# Fitting an antibody to an Aspergillus Ecp2 protein

A lysine reaches out from a loop of the target, an Ecp2 effector protein domain-containing protein from Aspergillus, and meets both chains of the starting antibody Fv. Its long hydrocarbon stem offers a surface to lean against, while its charged tip invites salt bridges and hydrogen bonds.

Target sequence: MRVNTVISSIAMLTTAVSGHSVNCWGKALHPDFHTLRQALGAVENGPDSAKADANSCTKVFCGRDMSIRYCNEGDKTRTMPMQNIMDSVKVIAHDCKTEYDGETVAGGVVDHPDHWSVVVQTEDDDCGYYGWDEYPLADL

Starting design: VH: QVQLVQSGAEVKKPGASVKVSCKASGYISWKYAIHWVRQAPGQGLEWMGYINPGTDTKKYNEKFRGKATMTSDTSASTAYMELSSLRSDDTAVYYCARSEMSNLAMDYWGQGTTVTVSS VL: DIVMTQSPSTLSASVGDRVTITCKASQDISNDLAWYQQKPGKAPKLLISDATSLESGVPSRFSGSGSGTEFTLTISSLQPDDFATYFCQQNRYEPFTFGQGTKLEIK

Backbone model:
């Protein structure tokens, strides 16, 4: 079963100015929801923006067997306010939240019509982050 | 048009290694997985794992962990699978195949690479 | 590992027949099932994803049904091009296992 572009159509009807689309990971790349909240907490306390070269991604968080990437799909280097990246992660946390093998998980991609995306997925490599603060559940 | 082109057939002796390549064209790599599937002579299909070349993310069928090593070179749009310590029962056709990360059904397949292991 | 069991293993049929191939999963896989066609010496070809979604360019005589643990591939009117081996695959839980295959032969 997949959660996909139908959710994106509903989001466009809620008066959002951008016509983003959400594609939830089908199976194997969902980070644990608790871990995703820890990642959001770390990003909130980090830099105010992220920069990516044309047609490239940058990791704005890597740790706890997961990552958050900002991907620039345009033809010029672009700096993105971190709040815009966090808002996209919150869309994934809300729209892609599901139960998988007895755990609550969320992961996926938010694509934006102005040629950038945010990717939330598991990582096999240990990036070494060990912070413990969680983004408030009530704000998701 | 999406294409997956694999390296040519290989004949190897037991104990050797082989590295199969899979060159992809016509897509954005971070949204897609490259799967590896083997088919022994006269047998069915067996999923070995996948790699997301755009993120170098790897998932192995545990049966093949240690036997197979998947890598990628995003600048060359190429995924690789190396088989180590070859045995005669590693003789098979090895396919690469693409899927979306959101679907995982393999919508485009390479032509297959025959690896023959014989003394 | 989730065991995928296809039946029958071999099916003989004539052009124009309606044929049905079943695939059973050893546990609930929701609709996370794909069907592939493979002809001798060729790579498999995706026919159906998500149990029922027909892939672009696949003839409409192919259809898929089922969810949970039981799934069916149906060819409504068999054509000469349809004689091949058919595989199901679950893609919900790693490893993404295939069924053993169903060989569809001309009668």
């Amino acid at each position: 079963m997949r959660v996909n572009t139908v959710i994106s159509s509903i989001a466009m009807l809620t008066t959002a100015v951008s016509g983003h689309s959400v594609n939830c990971w089908g199976k194997a790349l969902h980070p644990d929801f608790h871990t995703l909240r820890q990642a959001l907490g770390a990003v909130e306390n980090g830099p105010d923006s992220a920069k990516a070269d044309a047609n490239s991604c940058t990791k704005v968080f890597c740790g706890r067997d997961m990552s958050i990437r900002y991907c620039n799909e345009g033809d010029k280097t672009r700096t993105m306010p971190m709040q815009n990246i966090m808002d996209s992660v919150k869309v994934i946390a809300h729209d892609c939240k599901t139960e998988y093998d007895g755990e609550t998980v969320a992961g996926g991609v938010v694509d934006h019509p102005d040629h950038w995306s945010v990717v939330v997925q598991t990582e096999d490599d240990d990036c070494g982050y060990y912070g413990w603060d969680e983004y408030p559940l009530a704000d998701l | 048009q999406v294409q997956l082109v694999q390296s040519g057939a290989e004949v190897k002796k037991p104990g050797a290694s082989v590295k199969v390549s899979c060159k992809a064209s016509g897509y954005i790599s971070w949204k897609y997985a490259i799967h590896w599937v083997r088919q022994a002579p006269g047998q069915g299909l067996e999923w070995m794992g996948y790699i997301n070349p755009g993120t170098d993310t790897k998932k192995y069928n545990e049966k093949f962990r240690g036997k197979a090593t998947m890598t990628s070179d995003t600048s060359a749009s190429t995924a690789y699978m190396e088989l180590s310590s070859l045995r005669s029962d590693d003789t098979a056709v090895y396919y690469c195949a693409r899927s979306e990360m959101s679907n995982l059904a393999m919508d485009y397949w390479g032509q297959g690479t025959t690896v023959t292991v014989s003394s | 590992d989730i065991v995928m069991t296809q039946s029958p293993s071999t099916l003989s049929a004539s052009v124009g027949d309606r044929v049905t191939i079943t695939c059973k999963a050893s546990q609930d896989i929701s609709n996370d099932l794909a069907w592939y066609q493979q002809k001798p010496g060729k790579a498999p070809k995706l026919l159906i994803s998500d149990a029922t979604s027909l892939e672009s360019g696949v003839p409409s005589r192919f259809s898929g049904s089922g969810s949970g643990t039981e799934f069916t591939l149906t060819i409504s009117s068999l054509q000469p091009d349809d004689f091949a081996t058919y595989f199901c695959q679950q893609n919900r839980y790693e490893p993404f296992t295939f069924g053993q295959g169903t060989k569809l032969e001309i009668k």

That lysine is target K27. Antibody residues carry the label HC (heavy chain) or LC (light chain), and numbering runs sequentially along each chain, without a standard antibody scheme. All structures and outcomes here are model predictions, so experiments might tell a different story. Each trial builds on the running best, initially the starting design.

## Trial 1: HC position 55 and LC position 92

The changes are T to D at HC position 55 and R to K at LC position 92. HC T55 rests against target R69, and LC R92 makes a backbone hydrogen bond with target Y100.

Predicted affinity falls, and both changes are dropped. An aspartate near an arginine looks attractive on paper, but the variant cannot be placed reliably on the target, and neither change can be singled out.

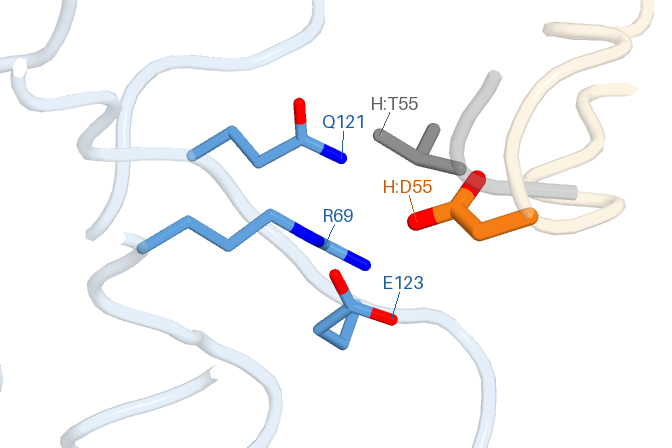
T to D at HC position 55, overlaid on the earlier design's pose, with the old side chain gray, the new one orange and target R69, Q121 and E123 blue. Only one of the repeated predictions is pictured each time, with dashes for its possible hydrogen bonds; the discussion ignores those that don't recur across predictions.

## Trial 2: HC position 104

HC L104 lies against target K27, and the change is L to Q at position 104.

The variant is predicted to bind more weakly, so leucine stays. The new contacts are uncertain, but a polar amide may be a poorer partner for the lysine's hydrocarbon stem.

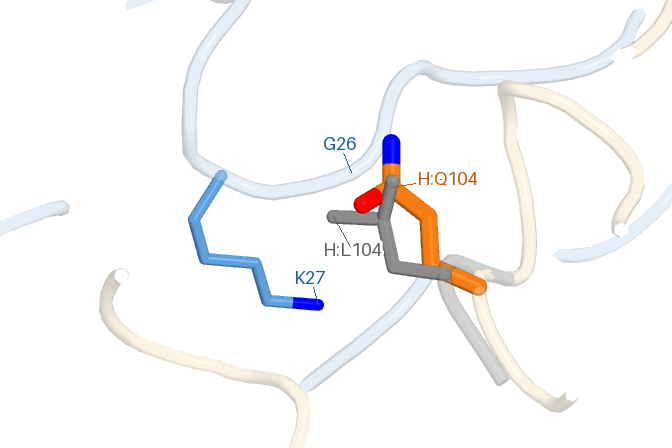
L to Q at HC position 104, beside target G26 and K27.

## Trial 3: LC position 91

Changing N to R at LC position 91 replaces a residue that hydrogen-bonds to target K27.

This is computed to be unfavorable and is discarded. No dependable structure emerges, though a long, positive side chain could plausibly crowd or repel the lysine.

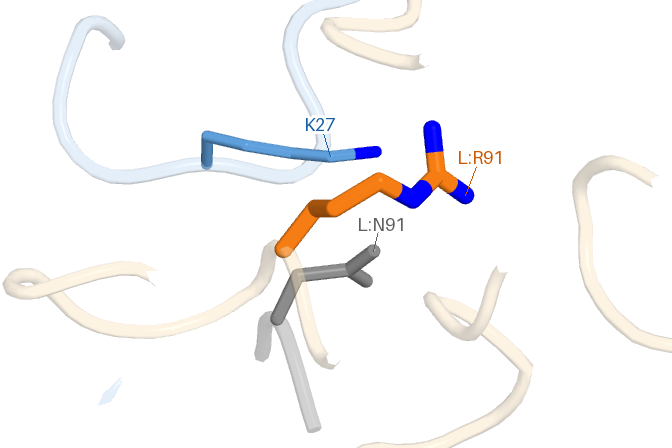
N to R at LC position 91, with target K27.

## Trial 4: LC position 30

LC S30 has no consistent contact with the target. Here the change is S to Y at position 30.

Predicted affinity is about the same, and serine stays. The tyrosine finds no lasting partner either. Elsewhere, HC K31 gains a salt bridge to target E73 and HC S102 settles against target W25, with no apparent net benefit.

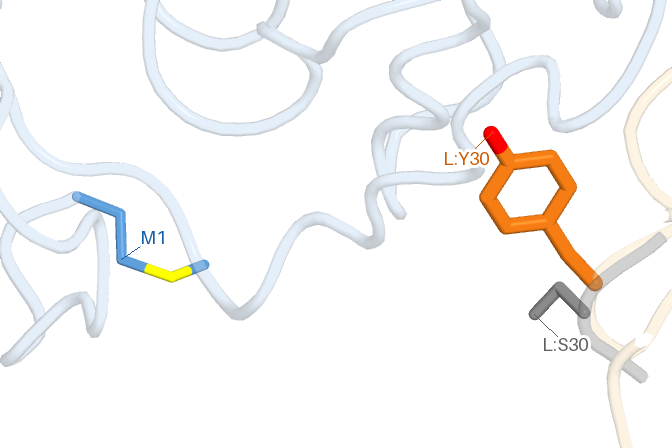
S to Y at LC position 30, with target M1.

## Trial 5: HC position 31

The change is K to H at HC position 31, where the lysine forms a salt bridge with target D111.

The variant is predicted to bind much more tightly and becomes the running best. HC H31 hydrogen-bonds to target D111 and lies against both it and target V109. HC T57 also meets target L29, and LC D50 gains a salt bridge to target K27. A flat group that combines packing with hydrogen bonding may suit this spot better than a flexible amine.

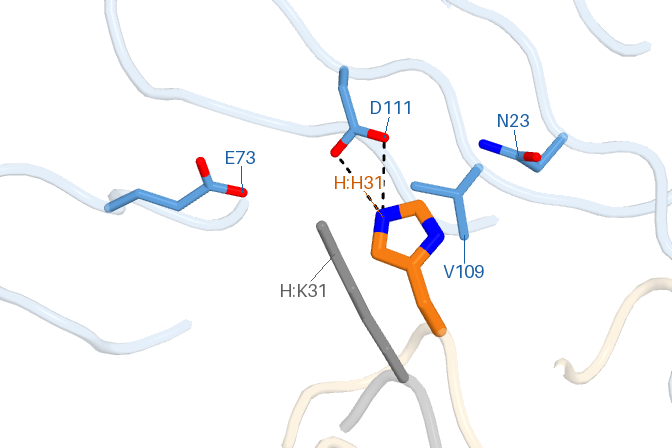
K to H at HC position 31, among target N23, E73, V109 and D111.

## Trial 6: HC position 30

HC W30 covers a patch formed by target C57, C71, E73, V109, S117 and V119. This trial changes W to F at position 30.

Predicted affinity rises, and phenylalanine is carried forward. It keeps target C71, V109, S117 and V119 while giving up C57 and E73 in this structure. The smaller ring may sit more comfortably on this largely nonpolar surface, so breadth of contact alone seems a poor guide.

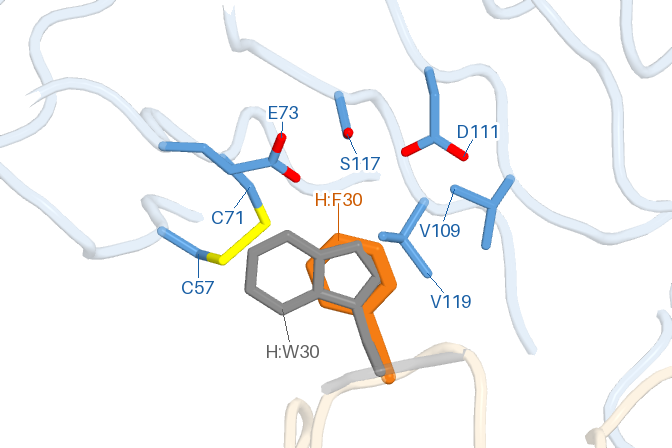
W to F at HC position 30, facing target C57, C71, E73, V109, D111, S117 and V119.

## Trial 7: HC position 102 and LC position 32

This trial pairs S to T at HC position 102 with D to Y at LC position 32. HC S102 only grazes target C24, W25 and K27, whereas LC D32 lies against K27 and forms a salt bridge with it.

The pair is expected to reduce affinity sharply and is dropped. Its binding geometry is unresolved. Losing the negative charge beside target K27 is a plausible cause, but the threonine's added bulk could also contribute.

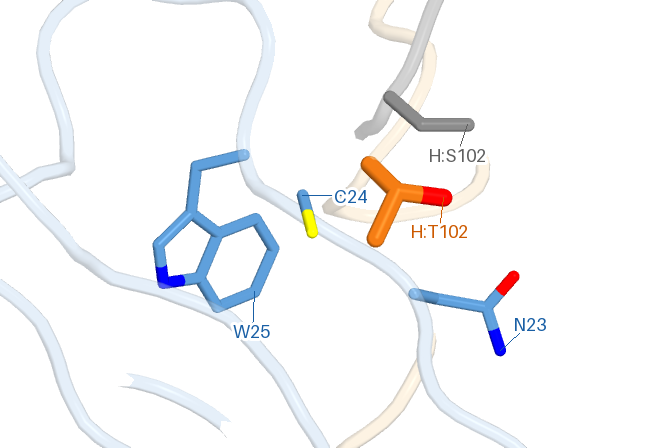
S to T at HC position 102, near target N23, C24 and W25.

## Trial 8: HC position 52

HC N52 just brushes target W25, and the change is N to L at position 52.

Predicted binding is essentially unchanged, so the running best stands. The leucine packs against target W25, HC F30 reaches target C57, and HC T55 reaches target V119. However, HC F30 loses target S117, LC Y93 loses target Y100, and LC N91 no longer hydrogen-bonds to target K27. The gains and losses may cancel.

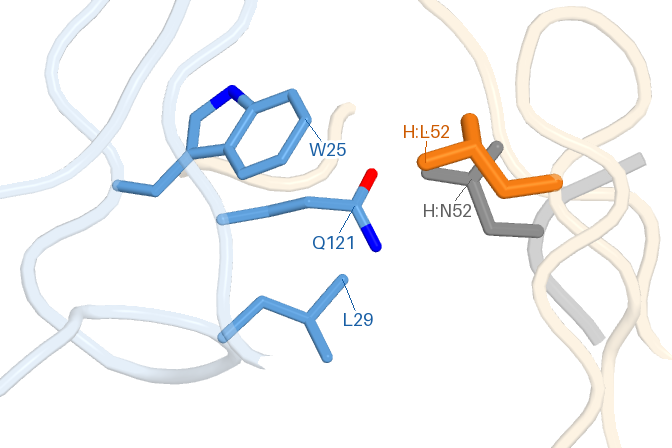
N to L at HC position 52, with target W25, L29 and Q121.

## Trial 9: HC position 100

Changing E to D at HC position 100 shortens a side chain that has no regular partner on the target.

Predicted affinity falls steeply, and glutamate is retained. The aspartate has no regular partner either, so the contacts do not explain the result. One possibility is that glutamate helps hold its binding loop, CDR-H3, in shape.

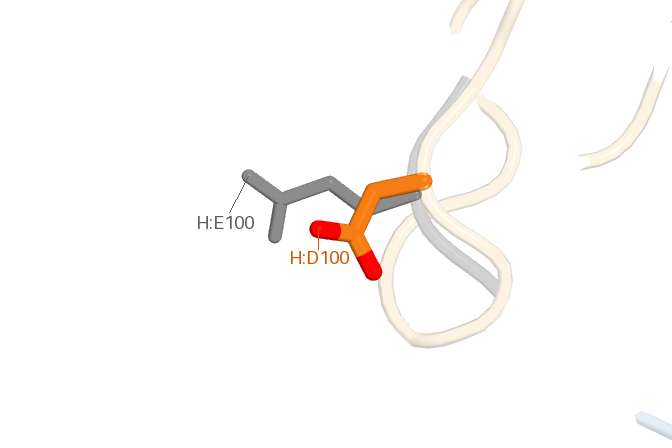
E to D at HC position 100, with no target residue close enough to draw.

## Trial 10: HC position 101

HC M101 nestles against target W25 and L29. The change is M to L at position 101.

This is computed to be strongly unfavorable, and methionine stays. Leucine touches the same target residues, and HC F30 even gains target C57, so no lost contact accounts for the drop. Perhaps flexible, unbranched methionine follows this surface in a way that leucine cannot.

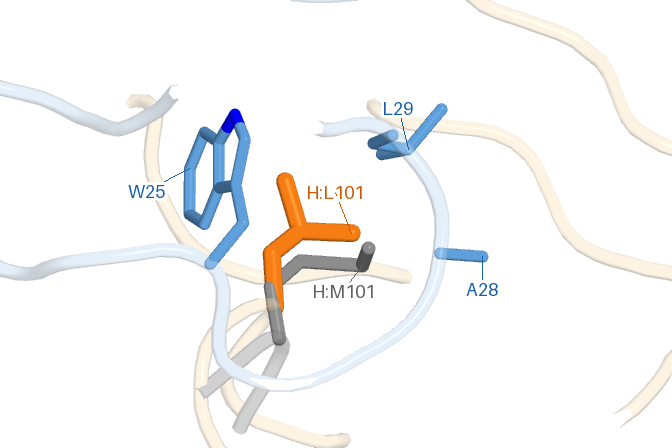
M to L at HC position 101, beside target W25, A28 and L29.

## Trial 11: HC positions 27 and 31

The changes are Y to N at HC position 27 and H to R at HC position 31. HC Y27 makes no persistent target contact, while HC H31 touches target V109 and hydrogen-bonds to target D111.

Together they are expected to enhance affinity, and both enter the running best. HC R31 forms salt bridges with target E73 and D111 and a hydrogen bond with target S117. HC F30 regains target C57, while HC N27 has no steady partner. Arginine's broad, flat charged group seems well suited to spanning the acids, although an indirect effect from HC position 27 cannot be excluded.

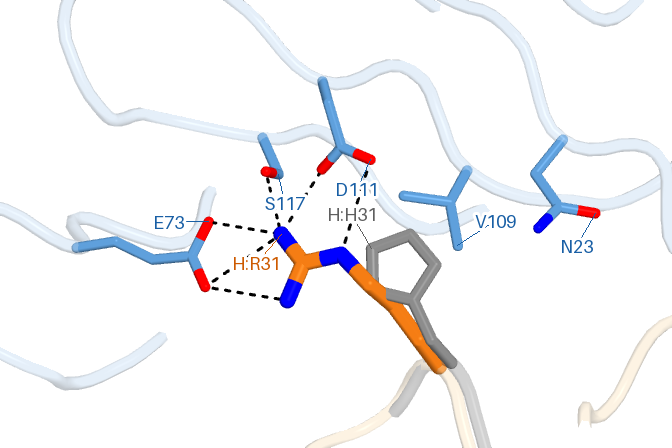
H to R at HC position 31, among target N23, E73, V109, D111 and S117.

## Trial 12: LC position 93

LC Y93 leans on target D101 and hydrogen-bonds to it. This trial changes Y to H at position 93.

Predicted affinity holds about level, and tyrosine is kept. Histidine preserves the hydrogen bond without the packing, which suggests that the packing adds little here.

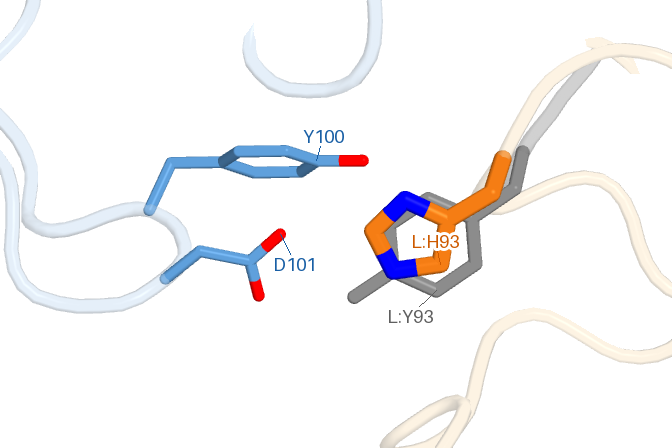
Y to H at LC position 93, next to target Y100 and D101.

## Trial 13: HC positions 31 and 52

R to Y at HC position 31 comes with N to I at HC position 52. HC R31 bonds to target E73, D111 and S117, and HC N52 skims target W25.

The variant is predicted to bind more weakly, and neither change is kept. HC Y31 lies against target V109 and D111 without the arginine's polar bonds. HC I52 meets target W25 and HC T55 meets target V119, but HC F30 loses target V109. The new packing may not repay the lost salt bridges, though the two changes are not separated.

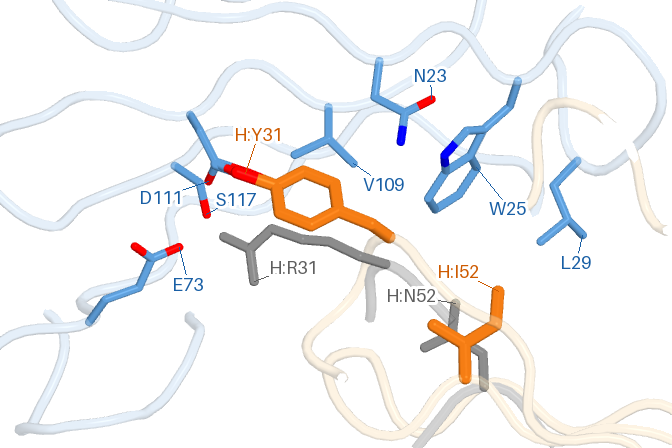
R to Y at HC position 31 and N to I at HC position 52, with target N23, W25, L29, E73, V109, D111 and S117.

## Trial 14: HC position 31 and LC position 93

This trial combines R to K at HC position 31 with Y to H at LC position 93. The arginine engages target E73, D111 and S117, and the tyrosine engages target D101.

Predicted affinity falls a long way, leaving the running best in place. There is no trustworthy structure to inspect. Since the LC change alone is neutral in trial 12, the lysine is the likelier cause. As in trial 5, positive charge by itself seems insufficient, and shape and hydrogen-bond geometry probably matter too.

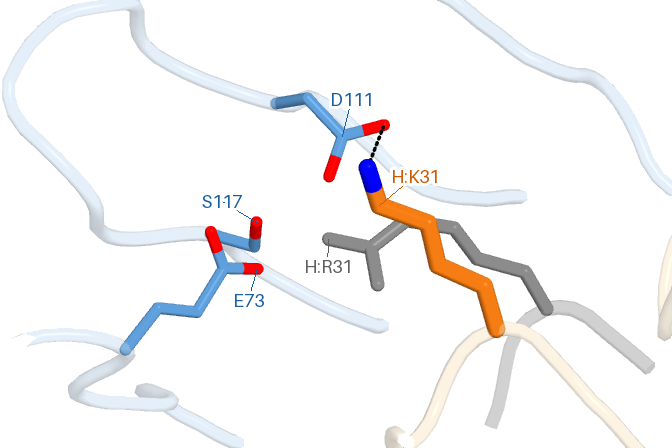
R to K at HC position 31, with target E73, D111 and S117.

## Trial 15: HC position 103

The change is N to I at HC position 103, where the asparagine makes only glancing contact with target K27.

The computed effect on binding is roughly neutral, and asparagine stays. HC I103 makes a backbone hydrogen bond with target K27, and HC L104 packs against that lysine. Meanwhile, target D101 loses its salt bridge to LC R92 and its hydrogen bond to LC Y93, which may offset the gains.

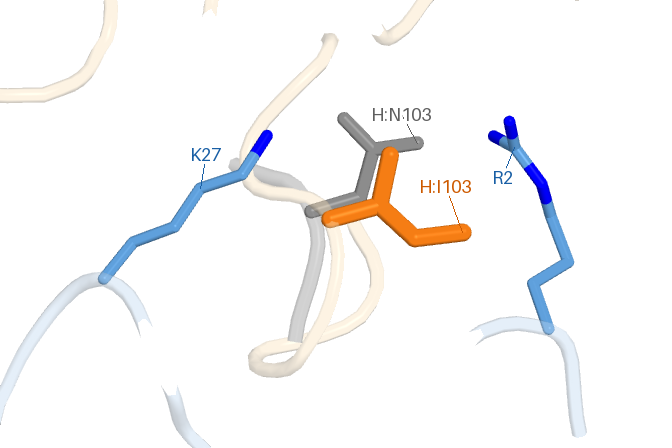
N to I at HC position 103, near target R2 and K27.

## Trial 16: LC position 32

LC D32 sits against target K27 in a salt bridge. Changing D to E at position 32 keeps the charge and adds one methylene group.

The change is expected to reduce affinity and is discarded. Glutamate still touches the lysine, but the salt bridge is gone, probably because the longer side chain puts its charge out of position.

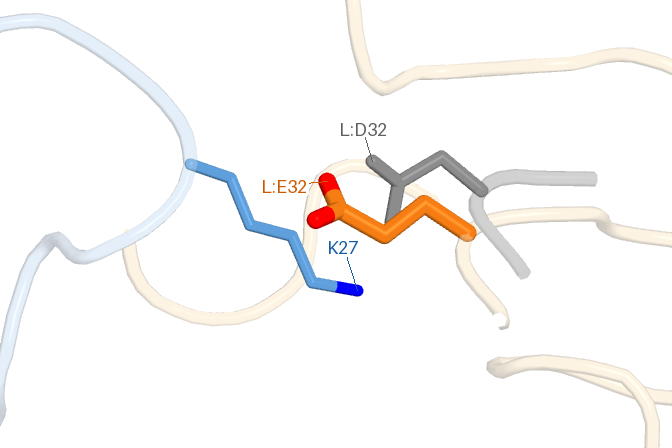
D to E at LC position 32, beside target K27.

## The overall best

The design from trial 11 finishes on top and is predicted to bind much more tightly than the start, with a confidently modelled interface. Its changes are all in the HC: Y to N at position 27, W to F at position 30 and, by way of histidine, K to R at position 31.

Final design: VH: QVQLVQSGAEVKKPGASVKVSCKASGNISFRYAIHWVRQAPGQGLEWMGYINPGTDTKKYNEKFRGKATMTSDTSASTAYMELSSLRSDDTAVYYCARSEMSNLAMDYWGQGTTVTVSS VL: DIVMTQSPSTLSASVGDRVTITCKASQDISNDLAWYQQKPGKAPKLLISDATSLESGVPSRFSGSGSGTEFTLTISSLQPDDFATYFCQQNRYEPFTFGQGTKLEIK

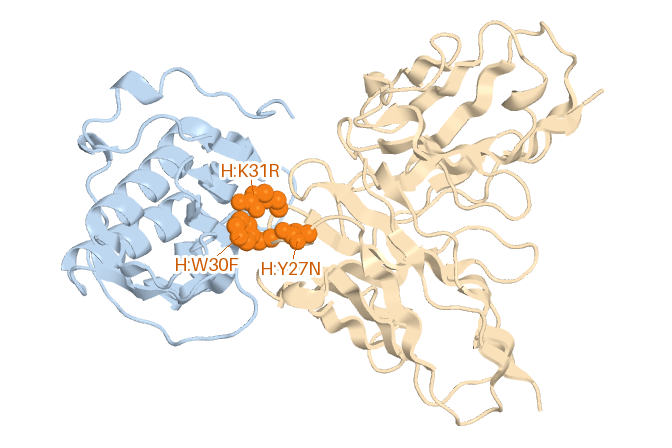
The whole final complex, with the target pale blue, the antibody pale orange and the side chains that differ from the start as orange spheres.

## What this target wants from a binder

The predictions favor phenylalanine over tryptophan at HC position 30, on the patch around target C71, V109 and V119. Next door, they favor arginine at HC position 31, reaching target E73, D111 and S117. Histidine also outperforms lysine there.

Around target K27, the favored arrangement is LC D32 and LC D50 as salt-bridge partners, LC N91 as a neutral hydrogen-bond partner, and nonpolar HC L104 nearby. Target W25 and L29 are better served by methionine than leucine at HC position 101. The modelled interface also includes HC T55 and HC T57 hydrogen-bonding to target Q121, HC K59 pairing with target D124, and LC R92 and LC Y93 holding the target's Y100 and D101 loop.

The predictions argue against adding positive charge beside target K27, and they show no net reward for extra hydrophobic bulk at LC position 30 or HC positions 52 and 103. They also discourage trusting a change because it looks conservative: E to D at HC position 100, M to L at HC position 101 and D to E at LC position 32 all lower predicted affinity.